Engineer: The site on this Streptomyces AMIN-like domain-containing protein mixes exposed strand edges, greasy patches and charged side chains. How does a minibinder satisfy backbone hydrogen bonds there while covering the nonpolar surface?

Target: MADAPRDASRKAGEGRGADVTELAALTEVRVGVHDTYDRVVLDFEGGAPAYTAEYVEALHQDGSGQVVPVEGEHRIMIVLDRARPEHPDREFDPGPRATTTSTVRGLELVSYFEGSTRFGIGVDTRRGDGRPGFRVTAGEDKLIVDIAHEAAGRTG

Starting binder: SLYDALNYISVRISFAMPADATEEDILAEMKKLGISEDALDKVEPMPDGRLLYTFTQKRPVKAV

Predicted starting complex, target first:
């Protein structure tokens, strides 16, 4: 059983690397709950893109700069370099889903603009005071974001 | 709602066009990005004189 992430600081990763210039396509967003953390998975075609991930005070769209509301006491913004949302051409069928999570309260694809995709995760702290720790793990064609149920530490 | 926030995600896609772009130009850009004609949310001026077109669609969220 993996321990919950304890570090709430900014994360960054190179993903598939700078020499892959084609836009990755974000094909699915998946969410689930584990014993001590929630997991958000971003699936891609074209390899996992380079990213930054950090808590922000507001989710600002690229381009317009306008704020996107999201449920939750805190919000993580993930900026995906050279990535776009995949468009659907067919009737939507959601299939079975988790309707319950512990920490994650909302998900937003904040914006796509000129090759950059911003993705937002709204979270509540279930235990403790302050922001939950989180980690980002890059697979070949996915980014896995684990967000702890407990706060990373005490607020100042 | 919490159910909507965890089962669906709003997807916002924007592109900028010259202020004198034609409807044909706009539709071509939409086609490149896979944007539905009915998804137009907002058109607003940019500081550089272009117009920013923003579209909103909903996509499913699946279980891990």
């Amino acid at each position: 059983m993996a321990d919950a992430p304890r570090d709430a600081s900014r994360k960054a990763g190179e993903g598939r690397g700078a020499d892959v210039t084609e836009l990755a396509a974000l094909t699915e967003v998946r969410v689930g709950v584990h014993d001590t953390y929630d997991r958000v998975v971003l699936d891609f075609e074209g390899g996992a893109p380079a990213y930054t991930a950090e808590y922000v005070e507001a989710l600002h769209q690229d381009g317009s700069g306008q704020v996107v509301p999201v449920e939750g006491e805190h919000r993580i913004m993930i900026v995906l370099d050279r990535a776009r949302p995949e468009h659907p051409d067919r009737e939507f069928d959601p299939g079975p889903r988790a309707t319950t999570t512990s920490t994650v309260r909302g998900l937003e694809l904040v914006s796509y603009f000129e090759g950059s995709t911003r993705f937002g995760i709204g979270v509540d702290t279930r235990r403790g005071d302050g922001r939950p720790g989180f980690r980002v793990t890059a697979g070949e064609d996915k980014l896995i974001v684990d967000i702890a149920h407990e706060a990373a530490g005490r607020t100042g | 709602s919490l159910y909507d926030a965890l089962n669906y995600i709003s997807v916002r896609i924007s592109f900028a066009m010259p202020a004198d772009a034609t409807e044909e130009d706009i539709l071509a850009e939409m086609k490149k990005l896979g944007i539905s004609e009915d998804a137009l949310d907002k058109v607003e001026p940019m500081p550089d004189g272009r117009l920013l077109y923003t579209f909103t669609q909903k996509r499913p969220v699946k279980a891990v």

Analyst: The binder lays its second strand along target Leu109 to Tyr112, and its tail along target Val29 to Val31. All structures and binding changes here are computed, not measured.

Engineer: Tighter or looser binding after A63V?

Analyst: Neither, in the prediction. In the binder's tail, alanine only grazes target Val31 and Arg97, and valine does little more. Ala63 stays.

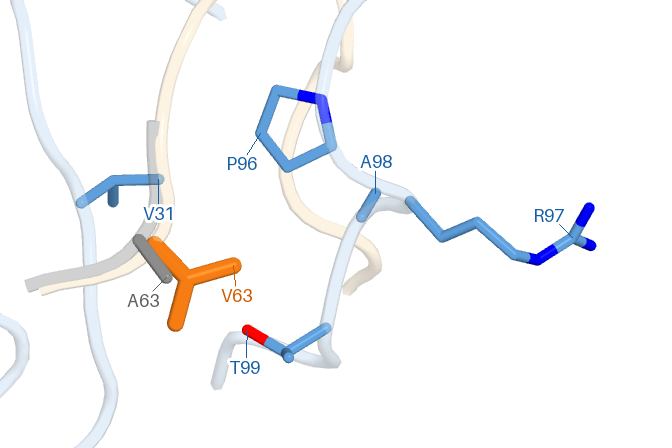
A63V near target Val31, Arg97 and Thr99, with the old side chain gray, the new one orange and target residues blue. In every panel, a dashed line is a polar contact in that particular model; a bond that most other predictions lack is treated as absent in the text.

Engineer: Were the binder to carry P60V, how would it fare?

Analyst: Likely on par. Proline, in the fourth strand, rests against target Phe92 and Pro94. Valine loosens that fit, but binder Gln57 reaches target Pro88, perhaps compensating. Pro60 stays.

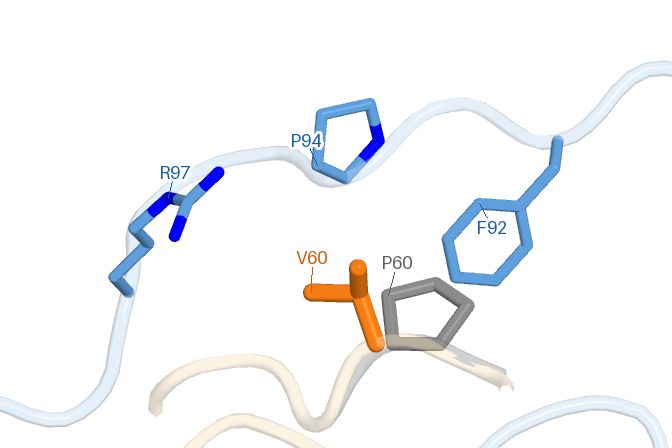
P60V near target Phe92, Pro94 and Arg97.

Engineer: Suppose L2N+R59Y were present. Would it be a poorer binder?

Analyst: No, a better one by prediction, and it becomes the best design so far. Binder Arg59 hydrogen-bonded to the backbone of target Glu86. Tyrosine adds backbone partners from target Leu26 to Glu28 and lies against Leu26, Val29, Pro85 and Leu109, a nonpolar patch suited to a ring. Binder Asn2 makes a backbone hydrogen bond to target Arg105, which leucine merely brushed. The ring plausibly helps, but neither mutation is isolated.

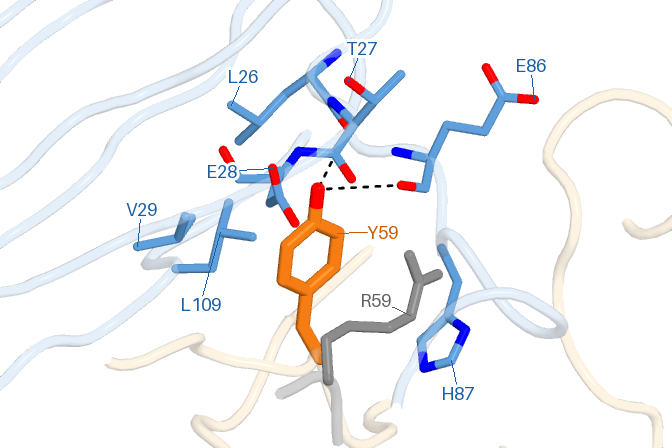
R59Y among target Leu26, Glu28, Val29 and Leu109.

Engineer: Say what A5L does to the interaction.

Analyst: It tightens the modelled interaction and is carried forward. This first-strand position keeps its backbone pairing with target Thr99, while leucine reaches target Thr101 and Arg105. It probably buries surface that alanine was too short to cover.

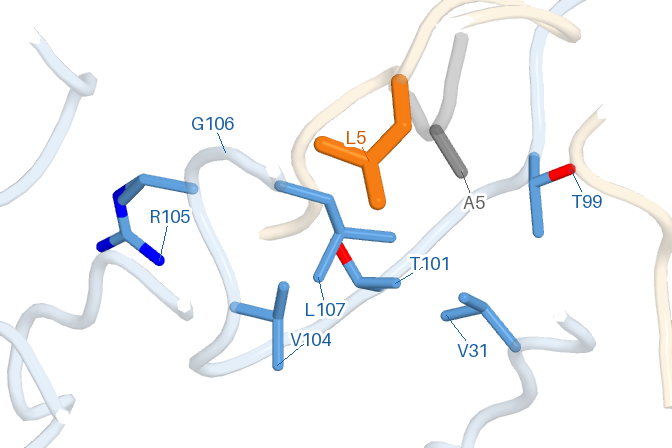
A5L beside target Thr99, Thr101 and Arg105.

Engineer: What does Y8V+R12F do to affinity?

Analyst: It reduces predicted affinity, so both are dropped. In the second strand, Phe12 retains arginine's contacts with target Gln61, Val68 and Val110 but cannot form its salt bridge to Glu108. Binder Val8 largely gives up tyrosine's contact with target Phe92. Either loss could matter.

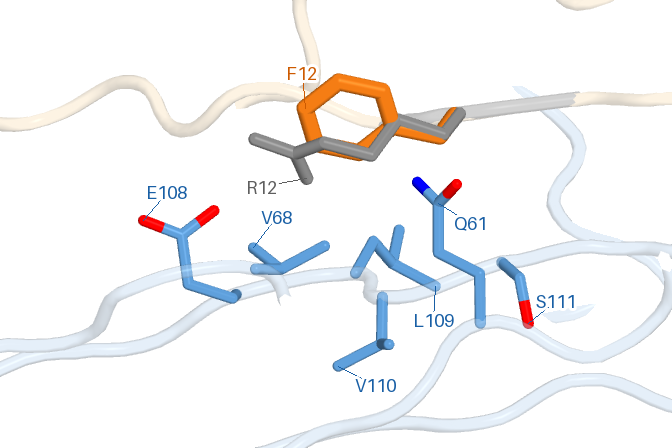
R12F near target Gln61, Val68, Glu108 and Val110.

Engineer: What does A63Q do to binding?

Analyst: Predicted binding holds steady. Glutamine settles against target Thr99, which alanine only skimmed, without evident benefit. Ala63 stays again.

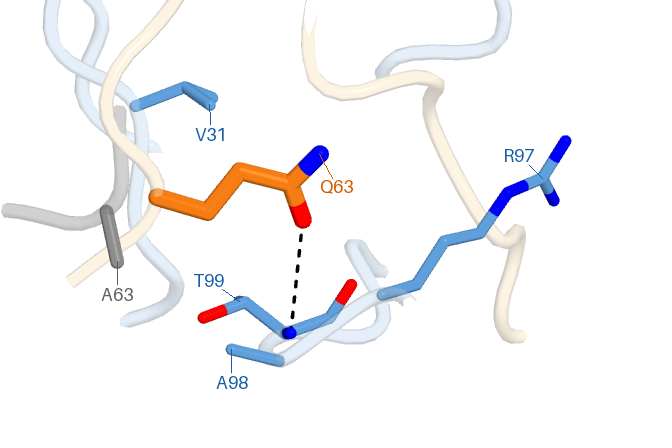
A63Q near target Val31 and Thr99.

Engineer: Tighter or looser after V11A?

Analyst: Tighter, as computed, making this the best design so far. Alanine keeps valine's contact with target Leu109 and loses Pro85. Meanwhile binder Ile9 reaches target Phe119, and binder Val64 regains target Arg39. A smaller side chain may let the second strand seat better, though the contacts don't settle it.

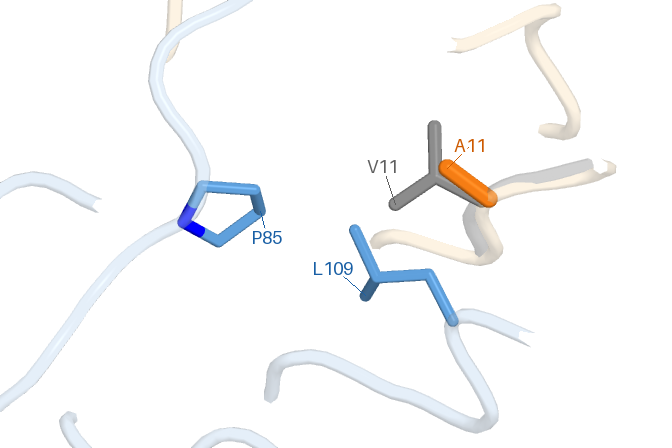
V11A beside target Pro85 and Leu109.

Engineer: How would a binder carrying R12K+M46Q fare?

Analyst: Likely far worse, and it is discarded. Lys12 keeps the charge and strand pairing, yet loses the salt bridge to target Glu108 and the contacts with Val68 and Val110. Binder position 46, in the third strand, is peripheral before and after. Arginine's reach and broad guanidinium group probably matter, though the pair isn't separated.

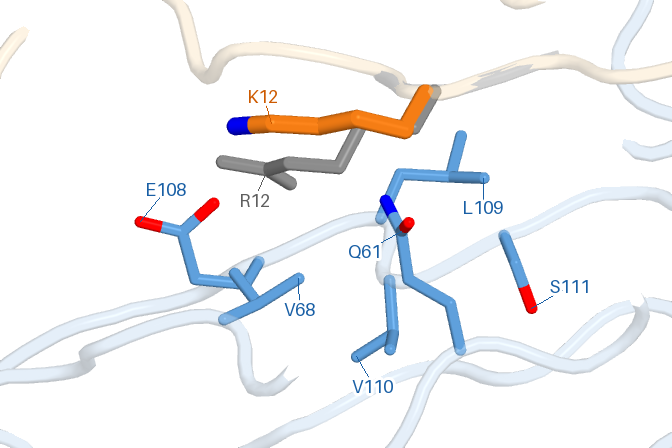
R12K near target Gln61, Val68, Glu108 and Val110.

Engineer: Suppose Y3S+V61I were present. A poorer binder?

Analyst: No, predicted to be about as good, so nothing is adopted. In the first strand, serine loses tyrosine's contacts with target Ser102 and Asp124, but stays paired with Thr101 and hydrogen-bonds to Arg105. In the tail, Ile61 keeps target Val29 while losing Val31 and Leu107.

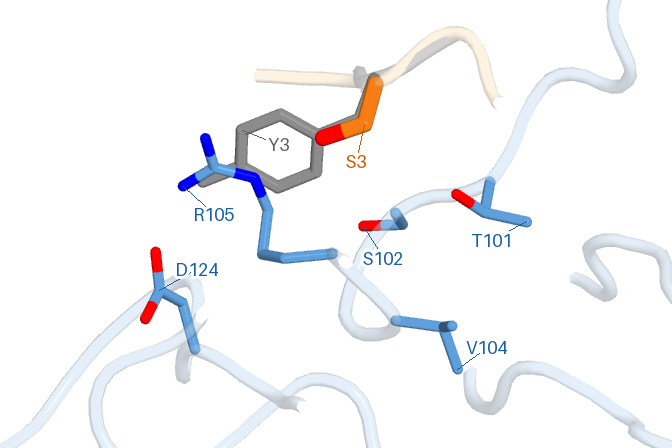
Y3S near target Thr101, Arg105 and Asp124.

Engineer: Say what N2F+Y59F does to the interaction.

Analyst: Nothing notable; the modelled interaction holds, and neither is kept. Phe59 loses the hydrogen bonds to the backbone of target Leu26 and Glu28 but covers more of that patch, suggesting the ring matters more than the hydroxyl. Binder Phe2 stays against target Thr100, trading Thr101 for Ser102.

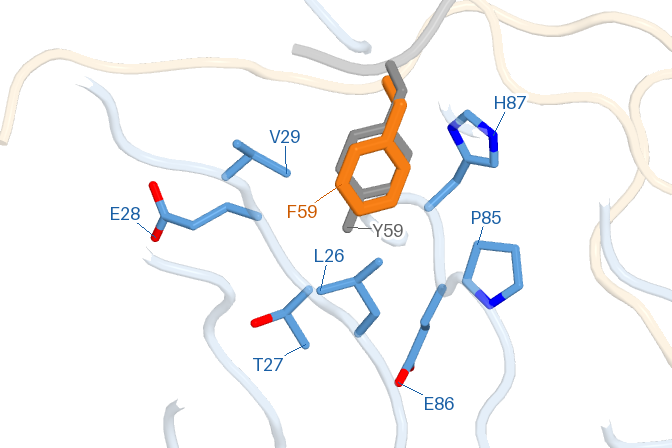
Y59F among target Leu26, Glu28, Val29 and Pro85.

Engineer: What does R12D do to affinity?

Analyst: It sharply reduces predicted affinity, so Arg12 stays. Aspartate hydrogen-bonds to target Gln61 but loses Val68, Val110 and the Glu108 salt bridge. Binder positions 10 and 12 both stop pairing with target Leu109. A short acid near Glu108 probably unsettles the strand.

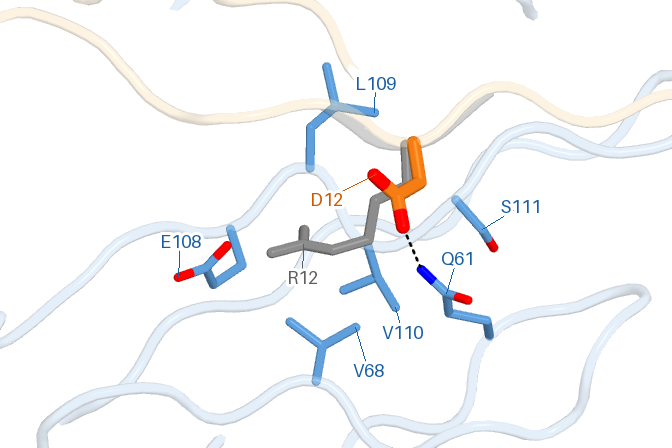
R12D near target Gln61, Glu108 and Leu109.

Engineer: What does S1D+Y3D do to binding?

Analyst: It weakens predicted binding and is set aside. Asp1 loses serine's backbone hydrogen bond to target Arg126. Asp3 loses the pairing with target Thr101 and the contacts with Ser102, Arg105 and Asp124. Repulsion from Asp124 may help loosen the binder's N-terminus.

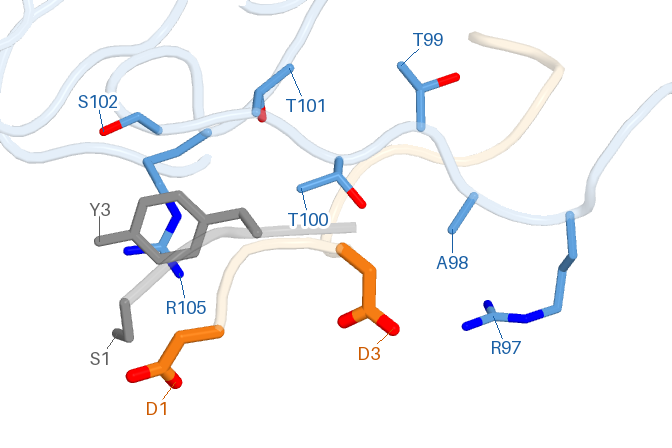
Y3D and S1D near target Thr99, Thr101 and Arg105.

Engineer: Tighter or looser after L5K+S14N?

Analyst: Much looser in the model, so both go. Leucine had nestled among target Val31, Thr101, Arg105 and Leu107. Lysine leaves for a salt bridge with target Glu71, and the first strand loses its pairing. Binder Asn14 keeps serine's pairing with target Tyr112 and adds contact with Phe113. The likelier cause is a charge unsuited to leucine's pocket.

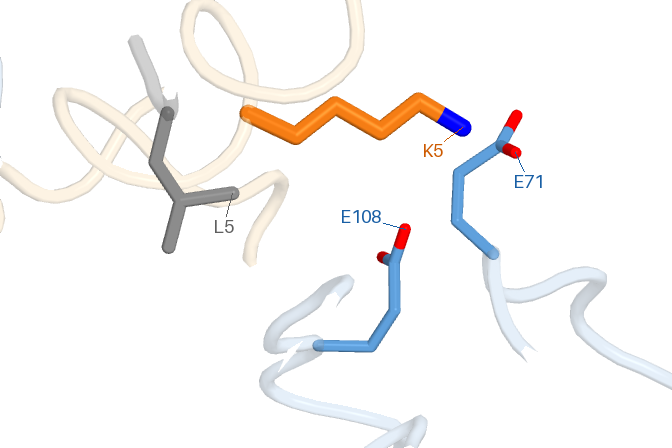
L5K with target Glu71 and Glu108, the old binder laid onto the new pose.

Engineer: Were it to carry L5N, how would it fare?

Analyst: Likely worse, so Leu5 stays. Asparagine abandons the pocket and the pairing with target Ala98 and Thr99, only skimming Arg97. Binder Tyr3 also unpairs from target Thr101. This lone mutation suggests leucine's nonpolar bulk anchors the first strand.

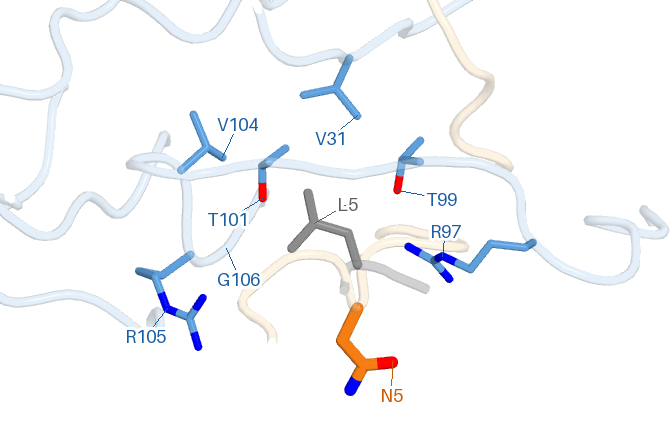
L5N near target Val31, Arg97, Thr101 and Arg105.

Engineer: Suppose Y3E+L52N were present. Would binding be poorer?

Analyst: Yes, by prediction, and neither is retained. Glu3 stays paired with target Thr101 but loses Ser102 and Asp124. In the fourth strand, Asn52 withdraws from target Gly63, Ser64 and Phe113, which leucine covered. The acid, the lost nonpolar contact or both could be responsible.

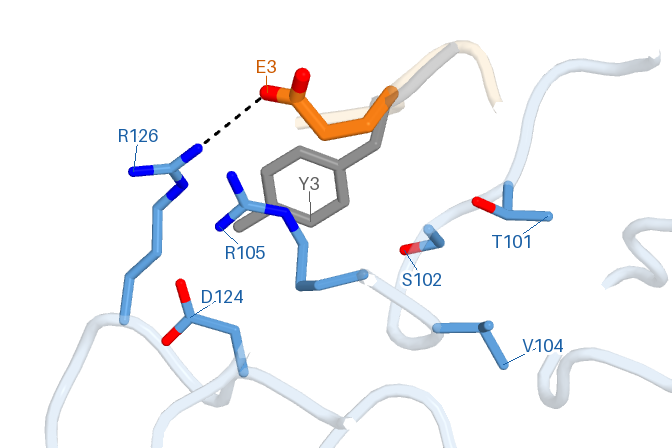
Y3E near target Thr101, Arg105 and Asp124.

Engineer: Say what I9M+P60D does to the interaction.

Analyst: The computed interaction holds, and the best design so far stands. Met9 keeps isoleucine's contacts with target Leu107, Glu108 and Phe119, adding Val29 and Leu109. Binder Asp60 retains target Phe92 but loses Pro88. Gains and losses may cancel.

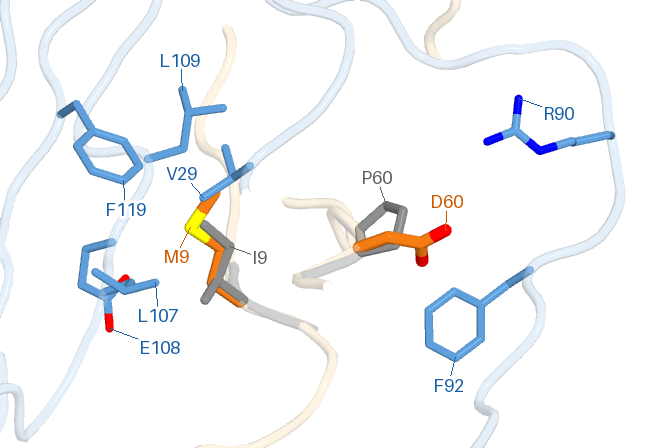
I9M and P60D near target Val29, Phe92, Leu107 and Phe119.

Engineer: What does Y3F do to affinity?

Analyst: It leaves predicted affinity alone, so Tyr3 stays. The ring still lies against target Ser102 and Arg105 and now meets Arg126, with the Thr101 pairing intact. The lost hydrogen bond to target Asp124 seems dispensable.

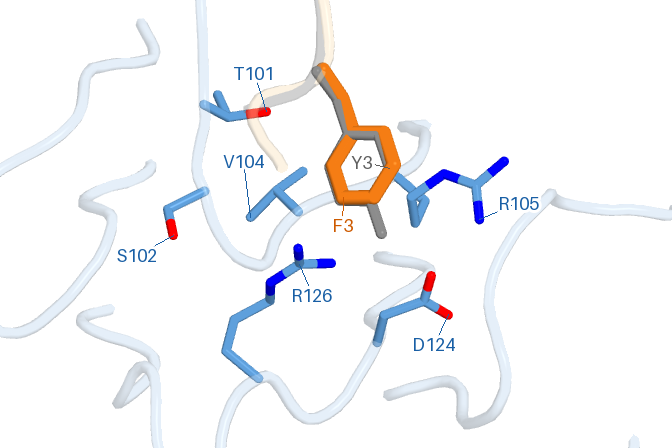
Y3F near target Ser102, Arg105, Asp124 and Arg126.

Engineer: What does N7A do to binding?

Analyst: Nothing notable in the prediction, and Asn7 stays. This loop residue loses its hydrogen bonds to the backbone of target Asp93 and Gly95. Alanine still touches target Pro94 and Ala98 and adds Arg97, which apparently suffices.

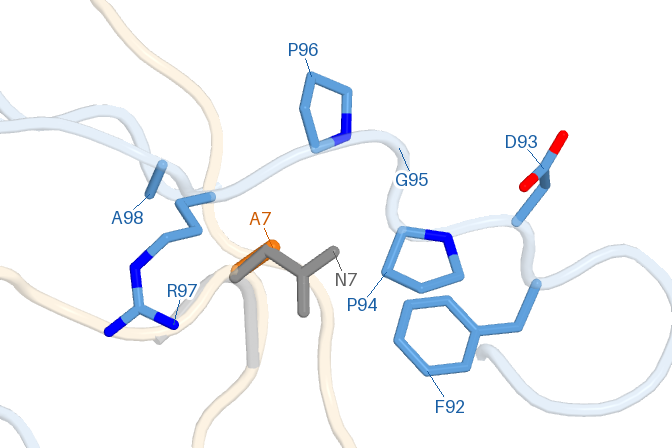
N7A beside target Asp93, Pro94, Gly95 and Ala98.

Engineer: Which design is best overall?

Analyst: The one carrying L2N+A5L+V11A+R59Y. It is predicted to bind far better than the start, with a confidently modelled interface.

Final binder: SNYDLLNYISARISFAMPADATEEDILAEMKKLGISEDALDKVEPMPDGRLLYTFTQKYPVKAV

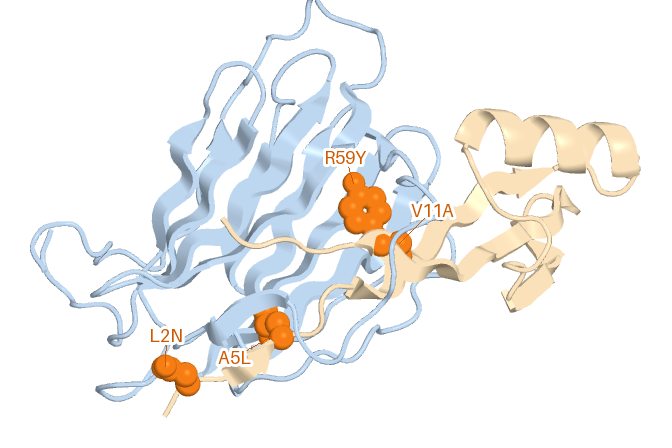
The final complex, target pale blue and binder pale orange, with side chains that differ from the start as orange spheres.

Engineer: What does this target want from a binder?

Analyst: The predictions favor backbone pairing along target Ala98 to Thr101, Leu109 to Tyr112 and Val29 to Val31, secured by well-fitted side chains. On the binder, that means leucine at 5 for the pocket by target Val31 and Leu107, small alanine at 11, and arginine at 12 to reach target Glu108. An aromatic ring at binder 59 probably suits the patch around target Leu26 and Val29. Binder positions 7, 60 and 63 tolerate the changes tried, as does 3 when uncharged.

The predictions disfavor polar residues at binder 5 and replacing Arg12, even with lysine. Acids at binder 3, and shrinking binder Tyr8 or Leu52, also look risky, though those appear only in paired mutations.